# Mutating a minibinder against a Promicromonospora protein

The target was a polyketide cyclase/dehydrase/lipid transport protein from Promicromonospora.

Target sequence: MAHAYRTAARVDAPADVVWRLLSDVEGMPGWTRSMTRVSIVDGDGLAVGTRVEIEQPGLPRATWEVDGLTDGRSFSWSSSSPGVRTGAAHLVTPQPGAGSDGGEACDVTLVVAQSGMLAGLTNLALGPRVRELVDTELAGLVAAAERAAGRRTAPPEA

Starting minibinder: MERYTPYKNENGDRVIEYVSPDKRFKVIEDPNKPPGDFYVEDDDGDFAAIIRALAYEDEYFKELA

A model of the two together, with the target as the first chain:
């Protein structure tokens, strides 16, 4: 039985700012705590077939392969281990006129899924951690993109 | 030819049914988990199709927010 988690947020930044952060995969640890190291081990930049080694807190180190790419809009990658396949996708949707300054904002959607014979057990054991890491990635991306776009990222004091 | 059909089931859970010439499965909102968690019925291991269903049907899932 397969399991999936989907989360989304409005980002007060142009889509190309968000895409630049996402497409520089080796730079991800600089803006999210959900990944401690990302290293391309085969391939040249973000492209289908590029293989990337990823270290995440509380999860085994894994090699991911980019298996989908729509430049400026989305990419996906997947990793296999015995009995479980894990994949994730990043989607960026421009929202013209939705920015705080009247310019462009965007929506970001993150999806992670696990399938295979052991996916049910893996979801029971690691599902909350995976959800936490995906939420952490999205929050870090929002903060970094809004900072790069010159938009206010700090919440007002209560 | 792939088809994605969003609907709500008898319990009000959101569903995306995926159908292609050689595959079909359903991605179903899990009522016993926090928002954003799904399980998959009839999965045959086409992982990329599951991801596409959740990512490409973004407007259907904006109602989750």
């Amino acid at each position: 039985m397969a399991h999936a988690y989907r989360t989304a947020a409005r980002v007060d930044a142009p889509a190309d700012v968000v895409w630049r952060l996402l497409s520089d995969v080796e730079g991800m640890p600089g803006w999210t705590r959900s990944m401690t190291r990302v290293s391309i081990v085969d391939g040249d930049g973000l492209a289908v077939g590029t293989r990337v080694e990823i270290e995440q807190p509380g999860l085994p180190r894994a090699t991911w392969e980019v298996d989908g790419l729509t430049d400026g809009r989305s990419f996906s990658w997947s990793s296999s281990s015995p009995g479980v396949r894990t994949g994730a996708a990043h989607l960026v949707t421009p929202q013209p006129g939705a920015g705080s300054d009247g310019g462009e904002a965007c929506d970001v959607t993150l999806v992670v899924a696990q399938s295979g014979m052991l996916a049910g057990l893996t979801n029971l054991a690691l599902g909350p951690r995976v959800r936490e890491l995906v939420d952490t990635e999205l929050a870090g991306l929002v903060a970094a993109a809004e900072r790069a776009a010159g938009r206010r990222t700090a919440p007002p004091e209560a | 030819m792939e088809r994605y059909t969003p609907y709500k089931n008898e319990n009000g859970d959101r569903v995306i049914e995926y159908v292609s010439p050689d595959k079909r499965f359903k991605v179903i909102e899990d009522p016993n988990k926090p928002p954003g968690d799904f399980y998959v019925e009839d999965d045959d291991g086409d992982f990329a199709a599951i991801i596409r269903a959740l990512a490409y049907e973004d407007e259907y899932f904006k109602e989750l927010a």

All structures and outcomes described here were computed, and none was measured in an experiment.

## 1. Positions 39, 47 and 51

The p.Tyr39Asp/p.Phe47Leu/p.Ile51Leu design was predicted to bind better than the starting minibinder and became the current lead. In the binder's helix, Leu47 reached the target's Arg85 and Ser115, while Leu51 added Gly87, Ala89 and Val112 to the contacts isoleucine had made. On the binder's fourth strand, Asp39 gave up tyrosine's contact with target Met1. The leucines may have fitted the target's sheet better, but no mutation could be credited individually.

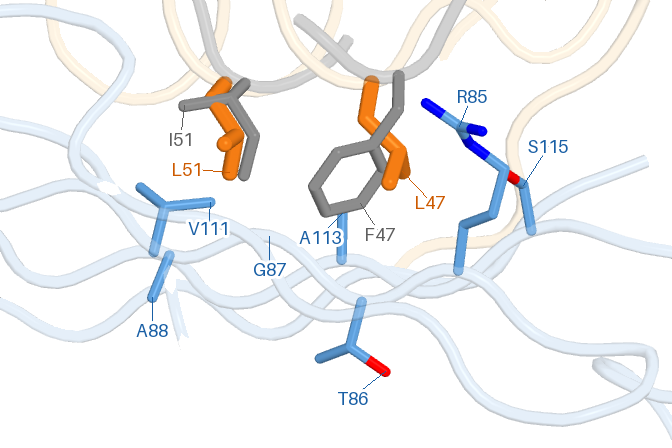
The p.Phe47Leu/p.Ile51Leu mutations near target Arg85, Gly87 and Val111, with old side chains gray, new ones orange and target residues blue. The close-ups each come from a single predicted structure, whose polar contacts are dashed; some don't hold up in repeat predictions, and the text doesn't count them.

## 2. Positions 51 and 56

The calculation disfavored p.Leu51Met/p.Tyr56His, so the current lead stayed. Met51 kept most of leucine's contacts but lost target Val112, and the smaller, more polar His56 only grazed target Leu91, which tyrosine had rested against. Either helix mutation could have loosened the hydrophobic packing.

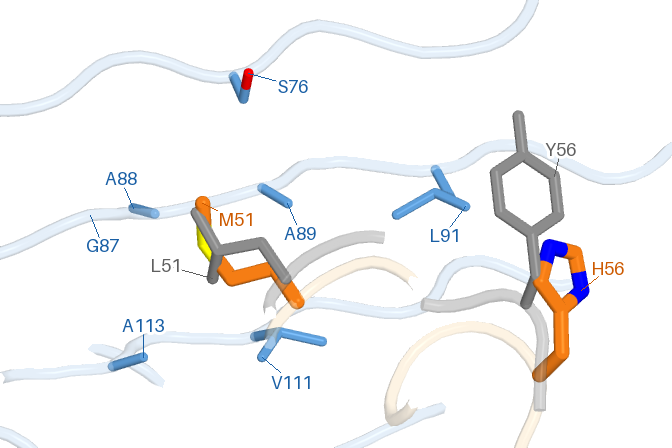
The p.Leu51Met/p.Tyr56His mutations with target Ala89, Leu91 and Val111.

## 3. Positions 34 and 37

Introducing p.Pro34Ser/p.Asp37Pro was expected to hurt, and the pair was dropped. The binder's loop residue Pro34 had leaned on target Arg131, and Asp37 had formed a salt bridge with it. Both interactions disappeared, and Pro37 met target Tyr5 instead. Proline also lacks a backbone NH and may have suited the strand poorly.

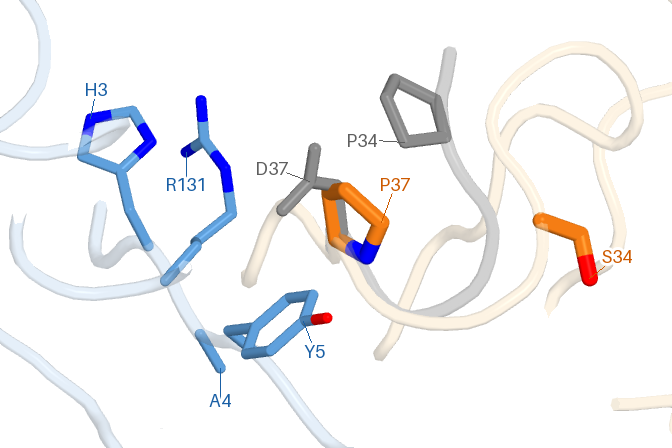
The p.Pro34Ser/p.Asp37Pro mutations with target His3, Tyr5 and Arg131.

## 4. Position 57

With p.Glu57Ala, the design outperformed the current lead in silico and replaced it. Glutamate had made no lasting contact with the target, whereas alanine lay against target Arg6. Alanine also favors helices, so it may have helped by steadying the binder's helix as well as by fitting beside the arginine.

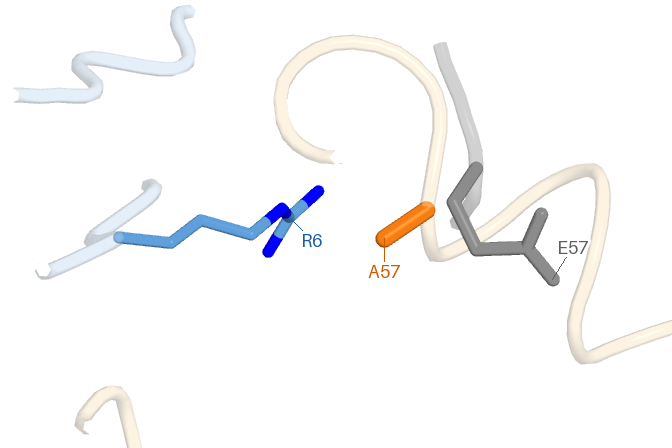
The p.Glu57Ala mutation beside target Arg6.

## 5. Position 54

The p.Leu54Phe design was expected to be a much weaker binder and was discarded. Like leucine, Phe54 touched target Val111 and hydrogen-bonded to Arg6 through its backbone, and it also reached Ala4. However, binder Val40 lost target His3 and binder Ala57 lost Arg6. The ring was probably too bulky for this spot between helix and sheet.

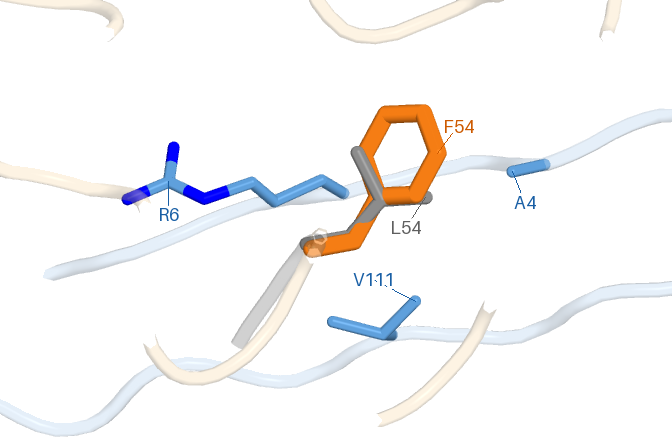
The p.Leu54Phe mutation with target Ala4, Arg6 and Val111.

## 6. Positions 37 and 47

Predicted binding was essentially unchanged by p.Asp37Ser/p.Leu47Glu, and the current lead was kept. Ser37 forfeited the salt bridge to target Arg131. Glu47 exchanged leucine's packing for a salt bridge to target Arg85, but sat near the like charge of target Asp67. Gains and losses may have cancelled.

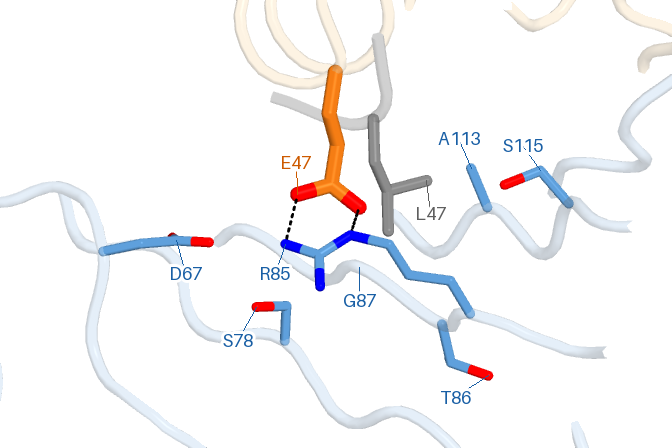
The p.Leu47Glu mutation with target Asp67, Arg85 and Ala113.

## 7. Positions 51, 54 and 55

The p.Leu51Asn/p.Leu54Lys/p.Ala55Pro design underperformed badly in silico and was set aside. Asn51 retained only a faint touch on target Val111, Lys54 left Val111 and lay against Arg6, and Pro55 lost alanine's contact with target Leu91. The binder also shifted on the target. Polar side chains on the helix's hydrophobic face and a helix-breaking proline were all plausible causes.

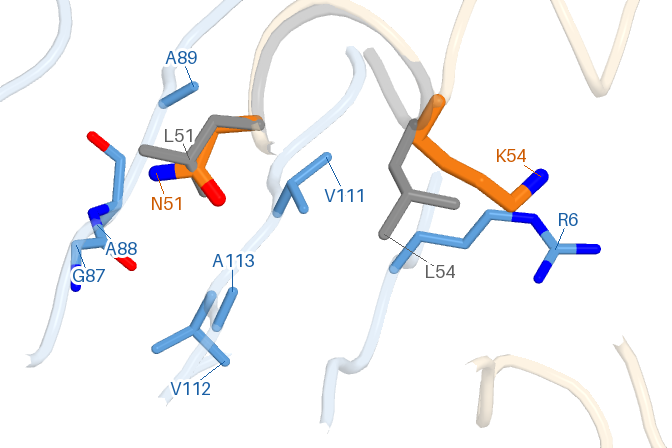
The p.Leu51Asn/p.Leu54Lys mutations with target Arg6, Ala88 and Val111.

## 8. Positions 8, 38 and 54

The calculation rated p.Lys8Ile/p.Phe38Tyr/p.Leu54Val about level with the current lead, which remained in place. Binder position 8 did not engage the target with either side chain. Tyr38 preserved the backbone hydrogen bond to target Ala4 and rested on that residue instead of Arg6. Val54 kept leucine's contacts and added Ala4, suggesting that a smaller aliphatic residue fitted there.

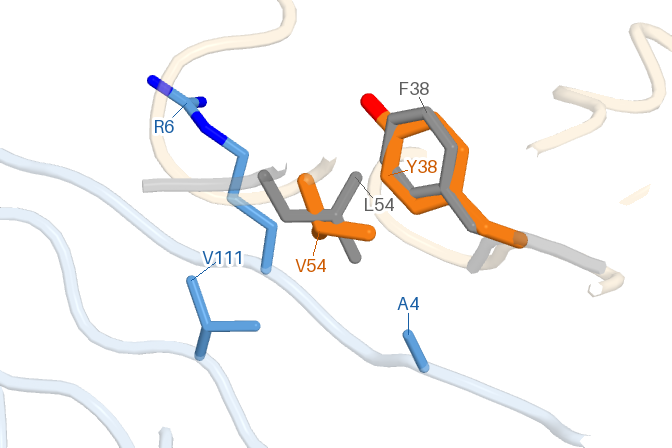
The p.Phe38Tyr/p.Leu54Val mutations with target Ala4, Arg6 and Val111.

## 9. Position 38

On its own, p.Phe38Leu was predicted to bind worse and was not adopted. The backbone bond to target Ala4 survived, but the side-chain contact with Arg6 did not. Tyrosine had also lost that contact without an overall penalty, so the aromatic ring itself may have mattered, perhaps by filling space better than leucine.

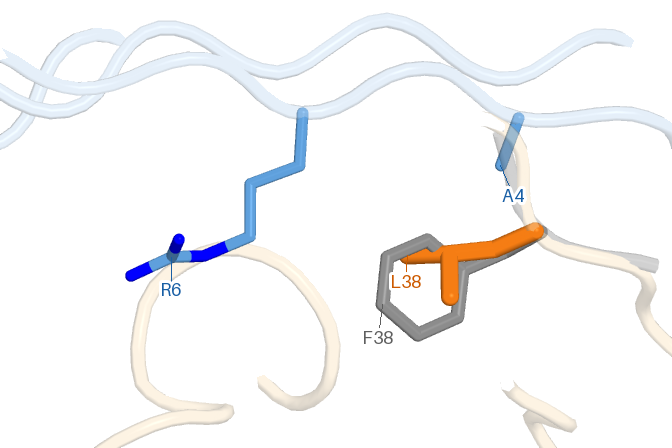
The p.Phe38Leu mutation with target Ala4 and Arg6.

## 10. Positions 35 and 40

The p.Pro35Phe/p.Val40Tyr pair was strongly disfavored by the calculation, leaving the current lead unchanged. Binder position 35 only brushed target Tyr5 before and after. Tyr40 kept valine's contacts with target Ala2 and His3, added Ala4 and hydrogen-bonded to the backbone of Gln114. These contacts did not explain the result, although crowding by tyrosine or loss of the loop's proline might have contributed.

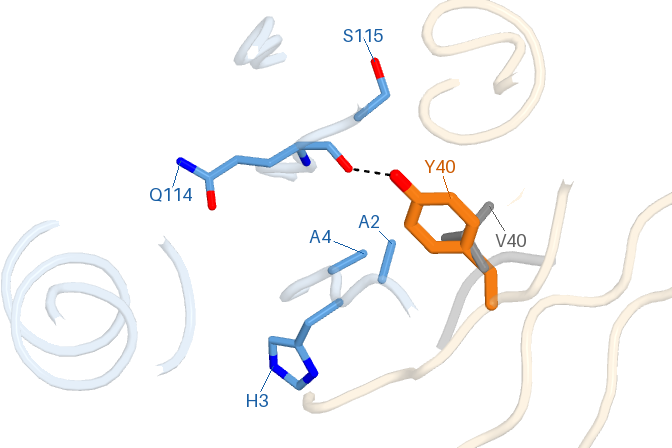
The p.Val40Tyr mutation with target Ala2, His3, Ala4 and Gln114.

## 11. Position 58

The p.Asp58Asn mutation was expected neither to help nor to hurt, and the current lead kept its aspartate. The neutral amide lost the salt bridge to target Arg6 and stayed only in marginal contact. That ion pair apparently contributed little, as is common where water competes for the charges.

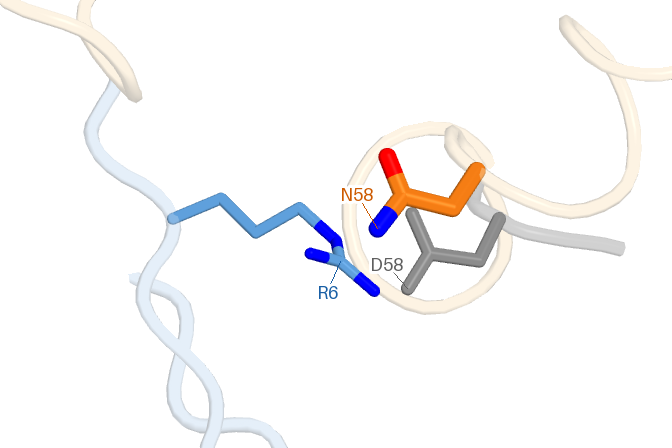
The p.Asp58Asn mutation beside target Arg6.

## 12. Positions 54 and 57

A design with p.Leu54Arg/p.Ala57Ile was predicted to bind far worse and went no further. Arg54 still touched target Val111 but brought a positive charge close to target Arg6, while Ile57 lost alanine's contact with that arginine. Repulsion or bulk at 54 was a likely cause, though isoleucine could have shared the blame.

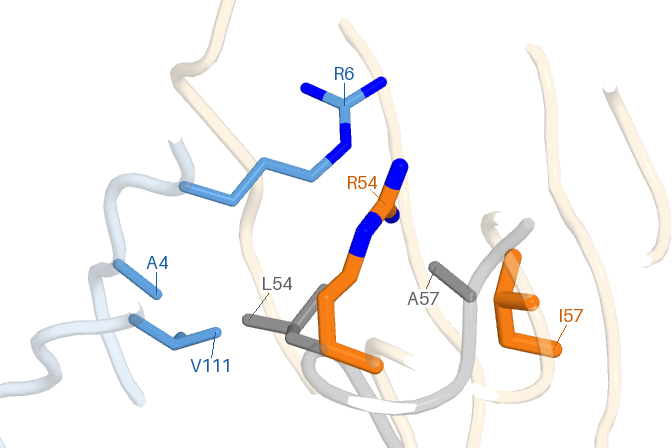
The p.Leu54Arg/p.Ala57Ile mutations with target Ala4, Arg6 and Val111.

## 13. Positions 37 and 54

Combining p.Asp37Glu/p.Leu54Val gave a design expected to be a stronger binder, and it became the current lead. The longer Glu37 kept the salt bridge to target Arg131 and also nestled against that residue and Tyr5. Val54 again added target Ala4, and binder Ala55 gained a backbone hydrogen bond to Arg6. Valine had brought no net gain in design 8, which hinted at a role for glutamate, but neither mutation was tested alone. Binder Ala57 no longer touched Arg6, so that contact seemed dispensable.

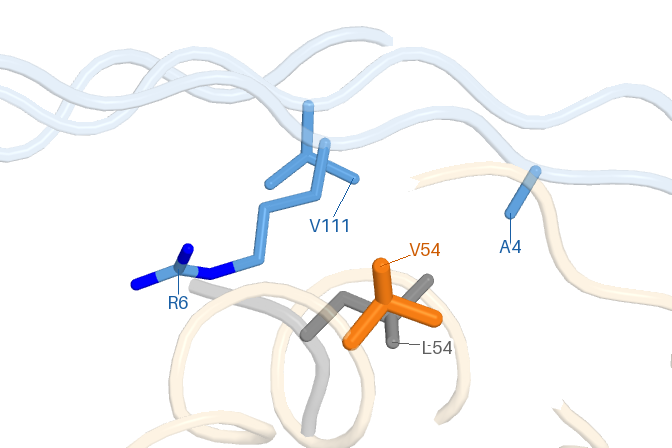
The p.Leu54Val mutation with target Ala4, Arg6 and Val111.

## 14. Positions 49, 54 and 65

In silico, p.Ala49Ser/p.Val54Ile/p.Ala65Glu performed much like the current lead and did not displace it. Binder positions 49 and 65 had no persistent target contacts before or after. Ile54 touched target Ala4, Arg6 and Val111 as valine had, although the backbone bonds from binder positions 54 and 55 to Arg6 disappeared. The site seemed to tolerate the extra carbon.

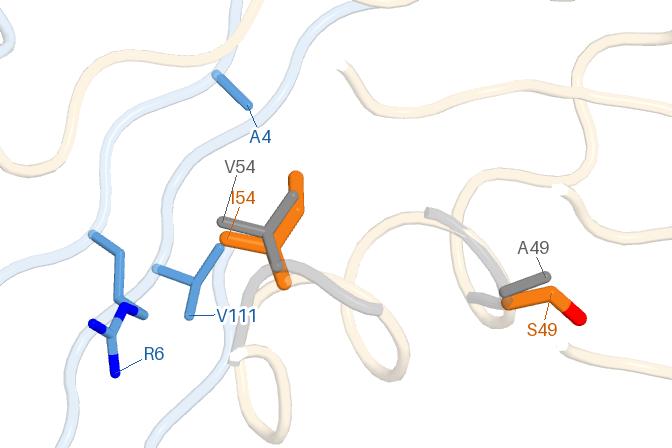
The p.Ala49Ser/p.Val54Ile mutations with target Ala4, Arg6 and Val111.

## 15. Position 51

Reverting with p.Leu51Ile made no appreciable difference to predicted binding, so leucine stayed. Isoleucine held on to target Gly87, Val111 and Ala113 but lost Ala88, Ala89 and Val112. Leucine's broader reach therefore seemed unnecessary here, and it may not have driven the gain in design 1.

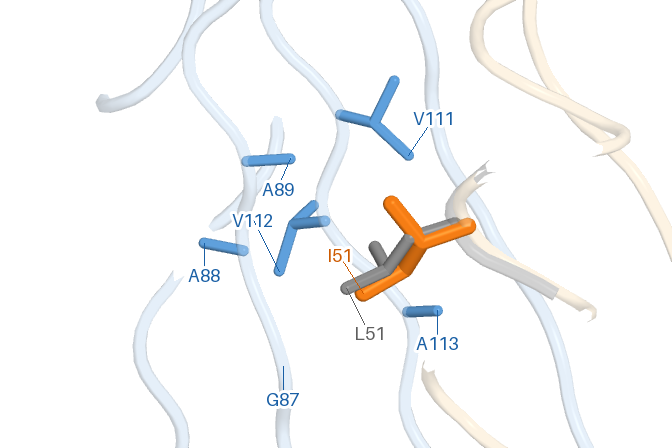
The p.Leu51Ile mutation with target Gly87, Ala89, Val111 and Ala113.

## 16. Positions 18 and 38

The calculation was indifferent to p.Tyr18Phe/p.Phe38Tyr, and the current lead stood. Neither residue at binder position 18 engaged the target. Tyr38 lost phenylalanine's side-chain contact with target Ala4 but kept the backbone bond, again suggesting that either aromatic residue served.

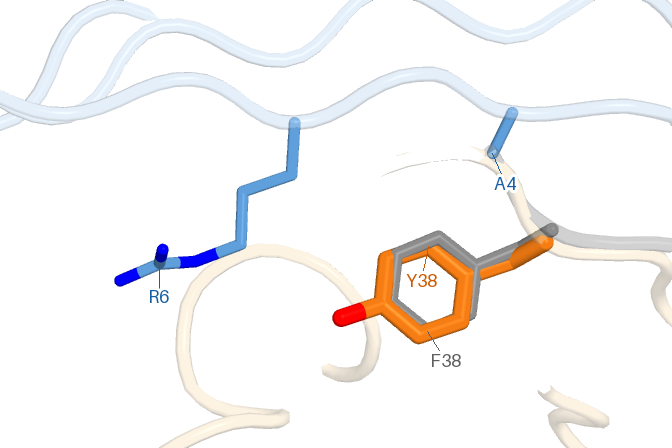
The p.Phe38Tyr mutation with target Ala4 and Arg6.

## The final design

Design 13 was the best overall, carrying p.Asp37Glu/p.Tyr39Asp/p.Phe47Leu/p.Ile51Leu/p.Leu54Val/p.Glu57Ala. It was predicted to bind far better than the starting minibinder, and its interface was modelled with confidence.

Final sequence: MERYTPYKNENGDRVIEYVSPDKRFKVIEDPNKPPGEFDVEDDDGDLAAILRAVAYADEYFKELA

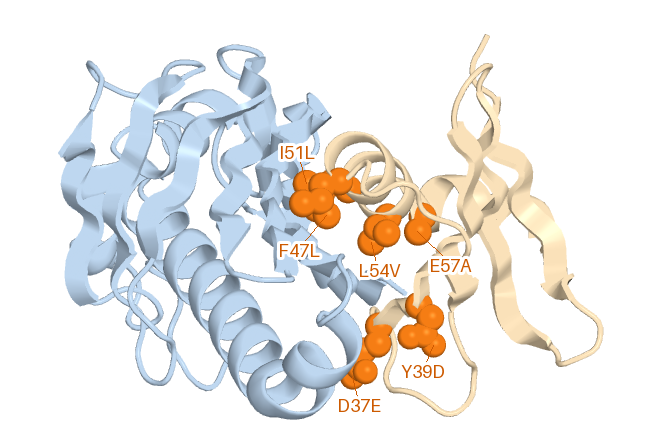
The final complex, with the target pale blue, the binder pale orange and side chains that differ from the start shown as orange spheres.

## What the predictions favored

The predictions favored a binder that extended the target's sheet and laid a helix across it. Binder Gly36, Phe38 and Val40 paired through their backbones with target Arg6, Ala4 and Ala2. Along this strand, the best design had glutamate at 37 for target Arg131 and Tyr5, aspartate at 39 hydrogen-bonded to target His3, and a compact valine at 40. Position 38 preferred an aromatic ring to leucine.

On the helix, the calculation favored modest aliphatic side chains: leucine at 47 near target Arg85 and Ala113, leucine or isoleucine at 51 over target Gly87 and Val111, and valine or a similar residue at 54 beside target Ala4, Arg6 and Val111. Binder Ala55 and Tyr56 covered target Leu91. Alanine was preferred to glutamate at 57, and the charge at 58 was optional.

The clearest thing to avoid was a large ring at 54. Designs with a positive charge there, asparagine or methionine at 51, histidine at 56, proline at 37 or 55, or tyrosine at 40 were also disfavored, though each carried other mutations. Additional contacts alone did not reliably improve predicted binding.